Interviewer: How does a nanobody grip a site that mixes greasy side chains, charges and exposed backbone? Our target is a CoA-binding domain protein from Eubacteriales.

Target sequence: MAISMKNFFTDNQVAFIGFSSNPNSFSRKVYNDFVKAGIKVYPVNSKKFSEDGLEIYTDIGQLPQVPECVYILLNKENTKKAVERLKGKGIKKILFHSADTVDESTLNECKKMGIEAVVACPRMFLSNGLIHRLHGFIAGVKR

Starting nanobody: QVQLVESGGGLVQPGRSLRLSCAASGYNISLFLLAWYRQAPGKQRELVASIFSTGRTDYADSVKGRFTISRDNGKNTVYLQMNSLKPEDTAVYYCNVGGSNYWGQGTQVTVSS

Backbone model:
């Protein structure tokens, strides 16, 4: 028996916009959950930084291949800017972490761009339903 | 503040139907992925069905063809229509909004001869 939500991330890959330079951040905990689930993550942070063993991009246009799925973990203002930059990039789905990270105007822009916008904690998609209870998040967790 | 109230459970015979409701208050659920989970005695809570803001649905294999998840954004409510109930569907059913850590009290469904 399998829950089909596991297949949300096309080709088991995702661009992670809002990847933090702080390894102890909530952003990095979410990154680790993606990796543990076998998802290839393309970390994106508009501010340049280096970390051994990790290739970090400053713009989604720099990726060797642009995934169909993007995960955004930013405040509402920066989320809006990030979505505007995704126009025409072949993105089909965007996952927004919670109501604290996106507003209705941004979701409407996704709809106009033909992008399926989903608001949910990514842990709903990374495990079968037996462990989703353990991975719930309080809304508004962002550094 | 989010409040979730599940209702519509009960004791029914195998083969019967129930319709569960989950009324949300404290914020608008229309943008969120919504889901129903269930927890049987001695088992972990498991995902049963989900419905995207676009209307797309997903189901656990054990309930496909028997259960239907739906949403009424105007009433800020998510539903689970459960047909052809079996004893193994016995559980407390919970709704969830967007993978949040908040859970209501749930509604008990008991399917028994």
């Amino acid at each position: 028996m399998a829950i089909s939500m596991k297949n949300f991330f096309t080709d088991n890959q995702v661009a992670f916009i809002g990847f933090s330079s702080n390894p102890n951040s909530f952003s990095r905990k979410v990154y680790n959950d993606f990796v543990k689930a076998g998802i290839k993550v393309y970390p994106v942070n508009s501010k340049k930084f280096s970390e051994d063993g990790l290739e970090i991009y400053t713009d989604i246009g720099q990726l060797p291949q642009v995934p169909e799925c993007v995960y955004i973990l930013l405040n509402k203002e920066n989320t809006k800017k990030a979505v505007e930059r995704l126009k025409g990039k072949g993105i089909k789905k965007i996952l927004f972490h919670s109501a604290d990270t996106v507003d209705e105007s941004t979701l409407n822009e996704c709809k106009k761009m033909g992008i399926e916008a989903v608001v949910a904690c990514p842990r709903m998609f990374l495990s079968n339903g037996l462990i989703h209870r353990l991975h719930g998040f309080i809304a508004g967790v962002k550094r | 503040q989010v409040q979730l109230v599940e209702s519509g459970g009960g004791l029914v015979q195998p083969g019967r139907s129930l319709r569960l409701s989950c009324a949300a208050s404290g914020y608008n659920i229309s943008l969120f992925l919504l889901a129903w989970y269930r927890q049987a005695p001695g088992k972990q809570r498991e995902l049963v069905a989900s419905i995207f803001s676009t209307g797309r649905t997903d189901y656990a294999d054990s309930v496909k063809g028997r259960f239907t998840i739906s949403r009424d954004n105007g009433k800020n409510t998510v539903y689970l229509q459960m047909n052809s109930l079996k004893p193994e569907d016995t559980a407390v059913y919970y709704c969830n909004v967007g993978g949040s850590n908040y859970w209501g009290q749930g509604t008990q469904v008991t399917v028994s001869s």

Designer: It has to suit both nonpolar and polar groups. All structures here are computer models, and the binding outcomes are predicted from them, not measured. Numbering runs sequentially along each chain, without an antibody scheme.

Interviewer: The first round makes R56Y and D58Q in the binder's CDR2, and G98V in CDR3. Arg56 salt-bridges target Glu116, Asp58 grazes target Ser4, and Gly98 hydrogen-bonds to target Cys121, backbone to backbone. Is binding up, down or flat?

Designer: Far down, by prediction, with no reliable pose. Losing the salt bridge or crowding the backbone bond could each be responsible.

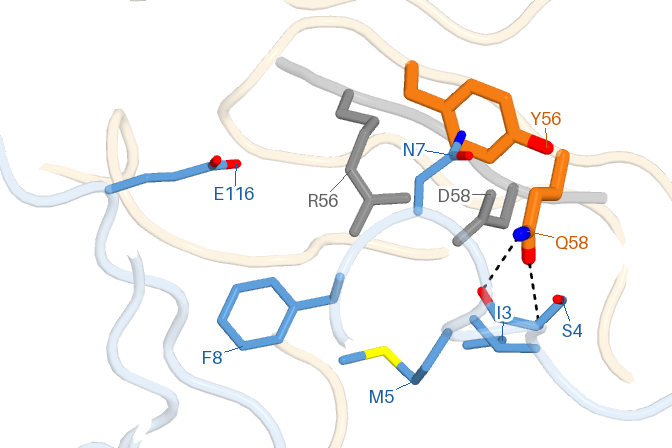
D58Q and R56Y near target Ser4 and Glu116, with old side chains gray, new ones orange and target residues blue. In every panel, a dashed line is a polar contact in that particular model; a bond that most other predictions lack is treated as absent in the text.

Interviewer: In CDR1, Ser30 has no steady partner and Phe32 rests on target Ala99 and Val119. Would S30R with F32Y bind any differently?

Designer: Yes, more strongly in the model, making this the baseline. The pose shifts, Arg30 salt-bridges target Glu104, and Tyr32 adds contact with target Ser98 and a hydrogen bond to Ala99's backbone. Either polar addition may help.

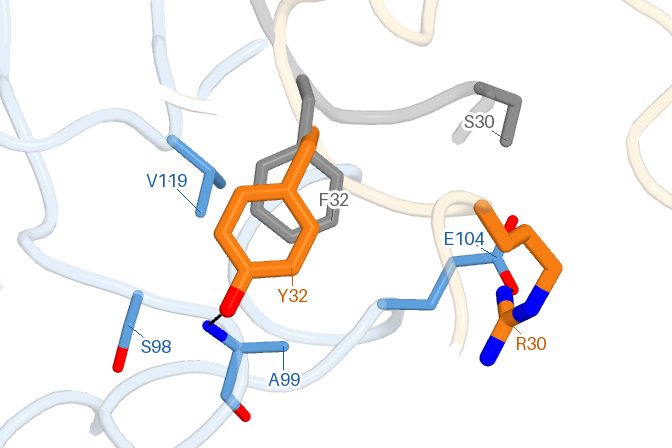
F32Y and S30R with target Ser98, Ala99, Glu104 and Val119.

Interviewer: Now Y32F removes that hydroxyl, alongside D58E and N101A. Asp58 brushes target Met1 and Ile3, and CDR3's Asn101 brushes target Arg123. Does binding weaken or strengthen?

Designer: It is predicted to weaken sharply, and no dependable pose emerges. The lost hydrogen bond is only one suspect.

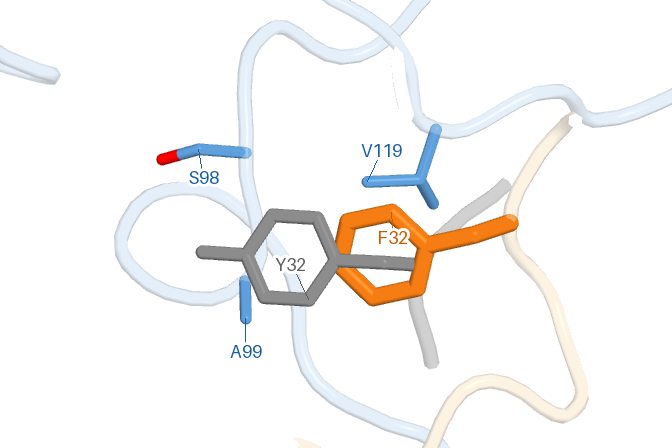
Y32F beside target Ser98, Ala99 and Val119.

Interviewer: Pair Y32F instead with S53Y, at a CDR2 serine lacking steady contact. Does affinity improve?

Designer: No, computed affinity drops steeply. The binder sits differently, with Tyr53 on target Val118 and Phe32 reaching target Leu107 but missing tyrosine's hydrogen bond. That loss or the bulk at 53 may explain it.

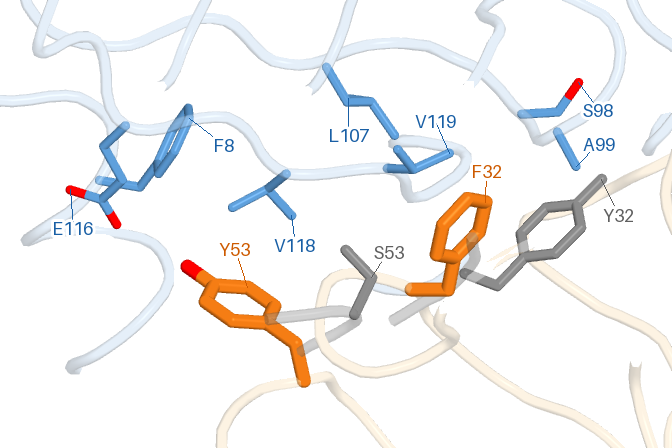
Y32F and S53Y with target Ala99, Leu107, Val118 and Val119.

Interviewer: Asp58 still only skims the target's N-terminus, and Gly98 still bonds to target Cys121. How do D58L and G98T change binding?

Designer: They erode predicted binding badly, leaving no trustworthy pose. Branched threonine may not fit where the backbones meet, though leucine could also be responsible.

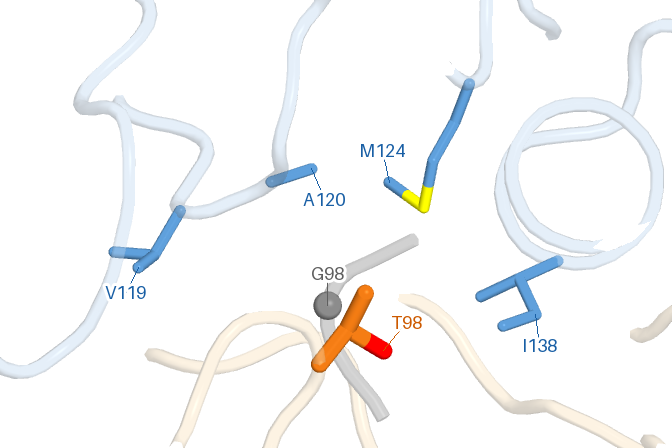
G98T near target Val119, Ala120 and Met124.

Interviewer: Binder Leu31 lies against target Asp103, Glu104 and Leu107, while Ser53 remains unengaged. After L31F and S53T, up, down or flat?

Designer: Up, the model says, and both join the baseline. In a shifted pose, Phe31 makes a backbone hydrogen bond with target Val119 and Thr53 rests on target Val118. Binder Asn28 now bonds to target Glu104, while Arg30 loses its salt bridge and Tyr32 its hydrogen bond. Better seating along the target's strand probably outweighs those losses.

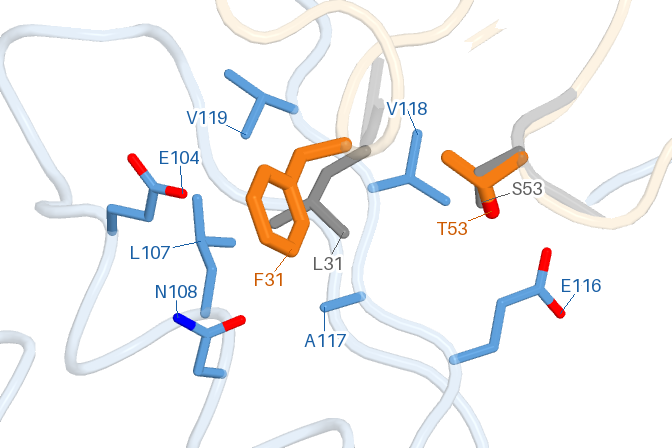
L31F and S53T with target Leu107, Val118 and Val119, the old binder laid onto the new pose.

Interviewer: Take T53I, R56V and G98Y. Thr53 touches target Val118, and Gly98 keeps its backbone bond. Arg56 bonds to target Asn7's backbone and pairs with Glu116, though near positive Lys93. Any difference?

Designer: Yes, much weaker predicted binding, without a credible pose. I suspect crowding at 98 again, but Arg56's polar contacts are sacrificed too.

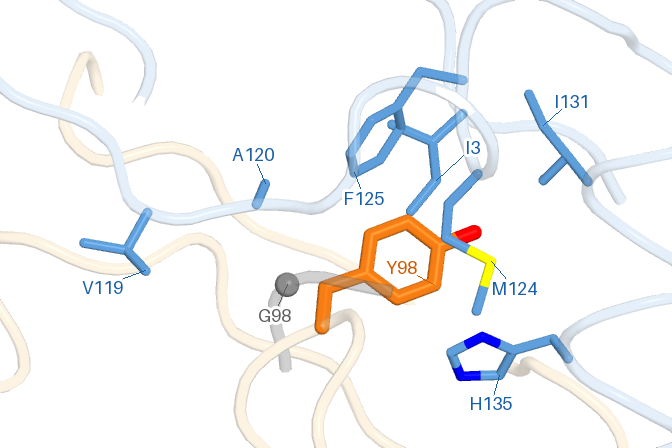
G98Y among target Val119, Ala120, Met124 and Phe125.

Interviewer: Asn28 bonds to target Glu104. CDR1's Leu33 bonds to target Val119's backbone and nestles against Ile3, Ala120, Met124 and Phe125. Do N28H and L33I weaken or strengthen binding?

Designer: Neither; the prediction is about steady, so the baseline stays. The pose shifts, but His28 still bonds to target Glu104, and Ile33 keeps the backbone bond and nonpolar packing. Similar chemistry seems tolerated.

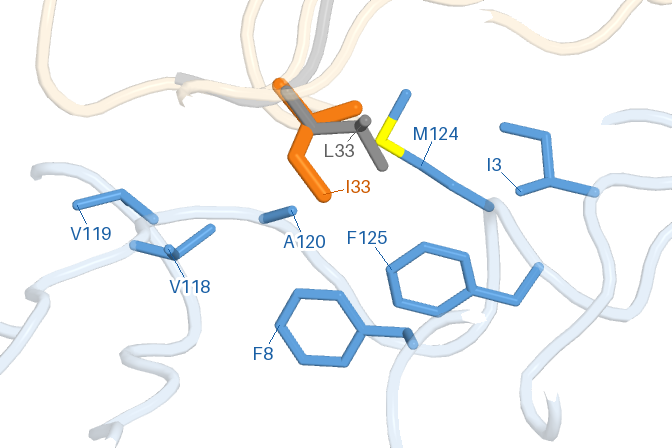
L33I with target Val118, Val119, Ala120 and Phe125.

Interviewer: Phe31 contacts target Glu104 and Leu107 and bonds to Val119, while Gly98 bonds to target Cys121. Do F31N and G98W improve affinity?

Designer: No, predicted affinity plunges, and the pose is unresolved. Asparagine gives up a broad nonpolar face, and tryptophan probably needs more room than glycine's position offers.

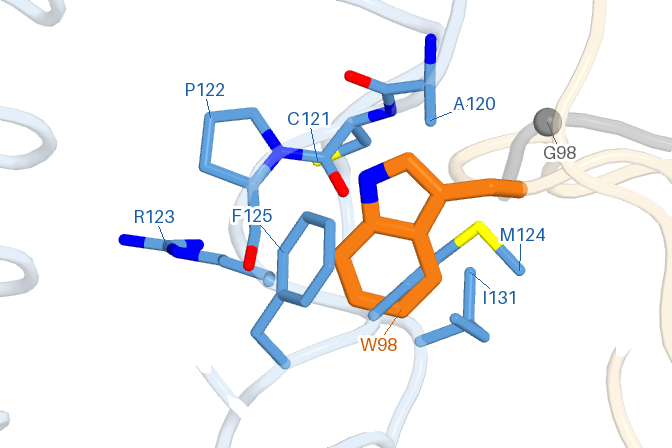
G98W near target Ala120, Cys121 and Met124, the variant laid onto the earlier design's pose.

Interviewer: Tyr32 now leans on target Val119, and Arg56 holds target Asn7 and Glu116. What do Y32Q and R56K do?

Designer: They erode modelled binding severely. Gln32 still meets target Val119, and Lys56 bonds to target Asn7, but the salt bridge disappears. Keeping the charge may not preserve arginine's geometry, or the ring at 32 may be missed.

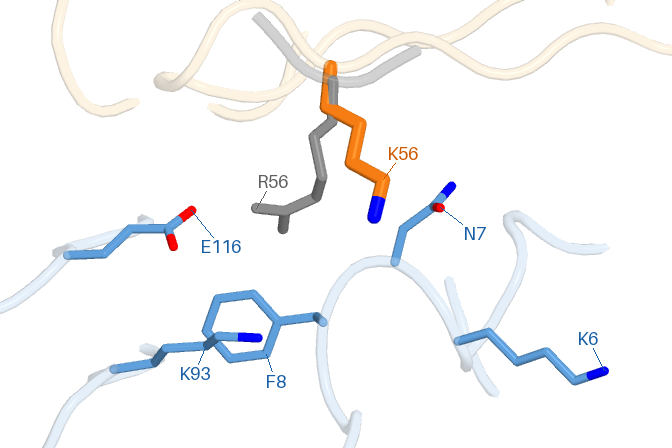
R56K with target Asn7, Lys93 and Glu116.

Interviewer: Arg30 sits near target Lys111, a like charge. In CDR3, Gly99 grazes target Cys121, Met124 and Leu134, and Tyr102 has no steady partner. After R30Y, G99D and Y102R, up, down or flat?

Designer: Up, by prediction, and all three enter the baseline. The pose shifts, Tyr30 lies against target Lys111, and Arg102 salt-bridges target Asp100. Relieved repulsion and the new charge pair plausibly help. Binder Asp99 also lands near that target aspartate, so it may be a passenger.

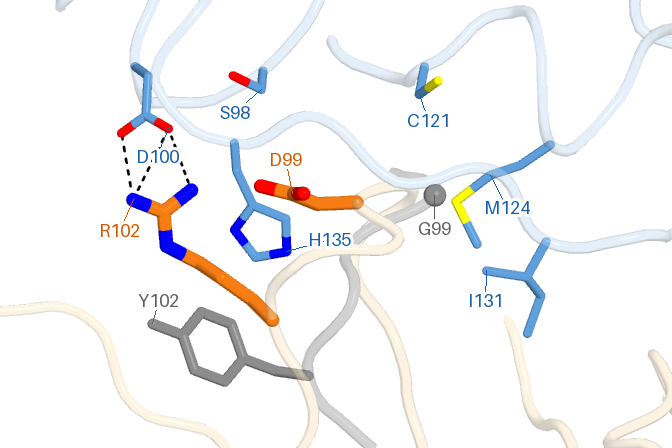
G99D and Y102R with target Asp100, Cys121 and Met124.

Interviewer: Also in CDR3, Asn96 brushes target Met124, while Ser100 touches it and bonds to target His132's backbone. Would N96M and S100F bind differently?

Designer: Yes, more weakly in the model. Both new side chains contact target Met124, and Phe100 reaches target Leu134, but the hydrogen bond goes. Extra grease apparently doesn't repay it.

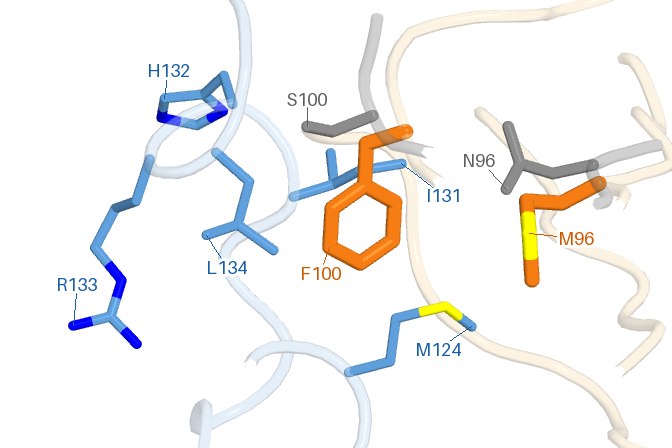
S100F and N96M with target Met124, His132 and Leu134.

Interviewer: Leu33 bonds to target Val119 and touches Ala120 and Phe125, and Gly98 bonds to target Cys121. Do L33F and G98A weaken or strengthen binding?

Designer: They weaken it greatly, as computed. In a shifted pose, Phe33 keeps its backbone bond, but Ala98 meets target Val119 and loses the Cys121 bond. Even a methyl may be too much, although the larger Phe33 could contribute.

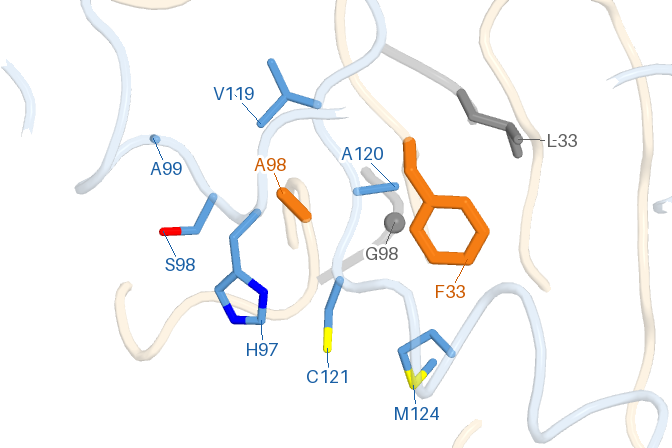
L33F and G98A with target Val119, Ala120, Cys121 and Met124.

Interviewer: Tyr30 rests on target Lys111. Phe31 covers target Leu107, Asn108 and Ala117, and CDR3's Val97 skims target Val119. Do Y30F, F31M and V97I improve affinity?

Designer: No, expected affinity falls a long way. Phe30 only grazes target Lys111, Met31 keeps the backbone bond but leaves target Asn108, and Ile97 adds little. Binder Thr53 also leaves target Val118. Looser packing is plausible, but hardly explains so large a fall.

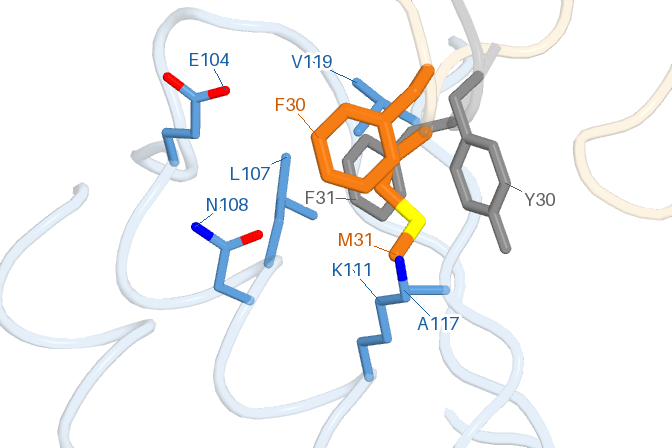
F31M and Y30F with target Leu107, Asn108, Lys111 and Ala117.

Interviewer: Tyr32 contacts target Ala99 and Val119, and Thr53 contacts target Val118. How do Y32F and T53Y change binding?

Designer: They erode it, the model predicts. Phe32 keeps both partners, while Tyr53 trades target Val118 for Glu116 and a bond to Ala117's backbone. Binder Arg56 regains its salt bridge, so the contacts don't readily explain the decline.

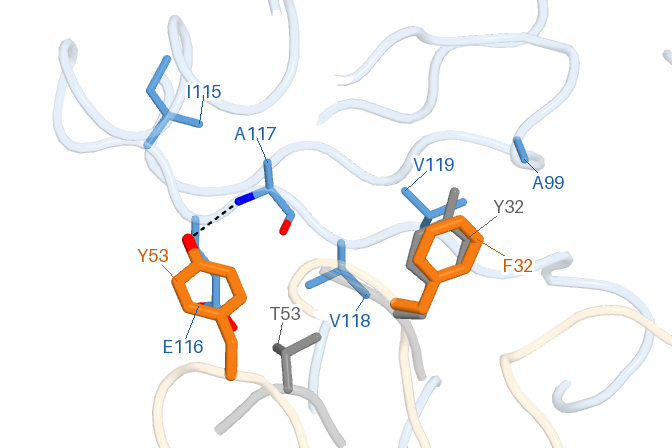
T53Y and Y32F with target Ala99, Glu116, Ala117 and Val118.

Interviewer: Asp58 now touches target Ala2 and Ile3, bonding to the latter's backbone, and Arg102 pairs with target Asp100. After D58M and R102H, up, down or flat?

Designer: Down, by prediction. Met58 lies against target Ile3 and Ser4 without the hydrogen bond, and His102 finds no steady partner. Either polar loss could account for it.

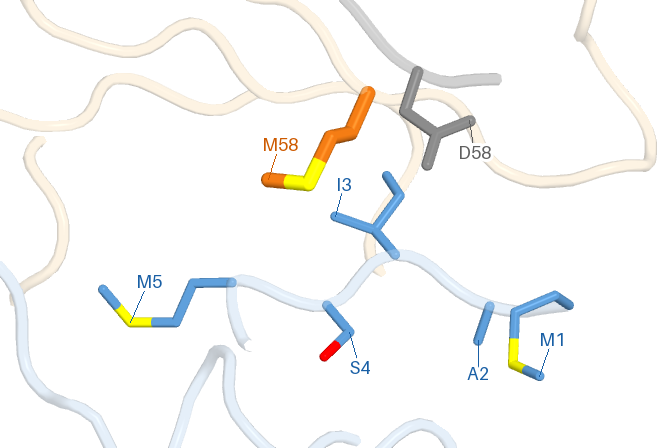
D58M beside target Ala2, Ile3 and Ser4.

Interviewer: Tyr32 spans target Ala99 and Val119, while Arg56 now merely brushes target Ser4 and Asn7. Would Y32L with R56V bind differently?

Designer: Yes, predicted binding is weaker. The pose shifts, Leu32 retains only target Val119, and Val56 scarcely reaches the target. With Arg56 so lightly engaged, the lost ring seems the likelier cause.

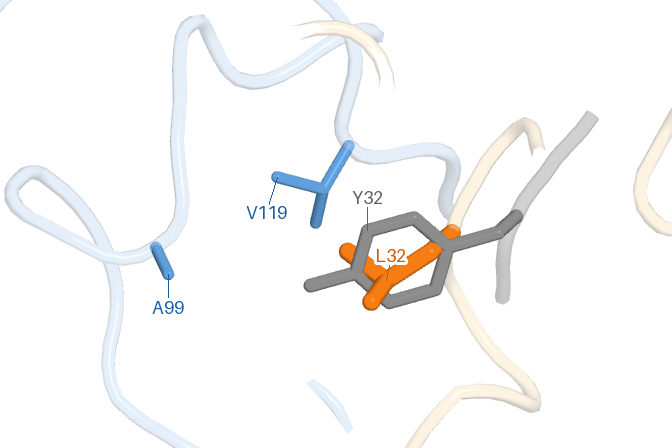
Y32L beside target Ala99 and Val119.

Interviewer: Which design comes out best overall?

Designer: The baseline from round eleven, carrying S30Y, L31F, F32Y, S53T, G99D and Y102R. It is predicted to bind far better than the start, with a confidently modelled interface.

Final sequence: QVQLVESGGGLVQPGRSLRLSCAASGYNIYFYLLAWYRQAPGKQRELVASIFTTGRTDYADSVKGRFTISRDNGKNTVYLQMNSLKPEDTAVYYCNVGDSNRWGQGTQVTVSS

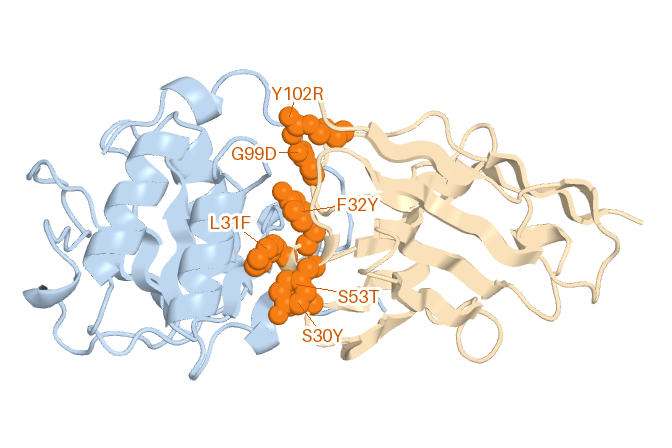
The final complex, target pale blue and binder pale orange, with side chains that differ from the start as orange spheres.

Interviewer: What does this target want from a binder?

Designer: The predictions favor backbone pairing, from binder Phe31 and Leu33 to target Val119 and from Gly98 to target Cys121. Around that, they favor aromatics at binder 30 to 32, a medium aliphatic at 33 and compact threonine at 53. Binder Phe52 covers target Phe8 and Val118, while framework Tyr37 and Trp103 cover target Met124 and Ile131.

They also favor polar anchors: binder Asn28 to target Glu104, Asp58 and Ser100 to target backbone, and Arg102 to target Asp100. They disfavor any side chain tried at 98, bulk at 53, replacing Tyr32, and trading those anchors for grease. Substitutions always came in groups, so each preference remains an inference.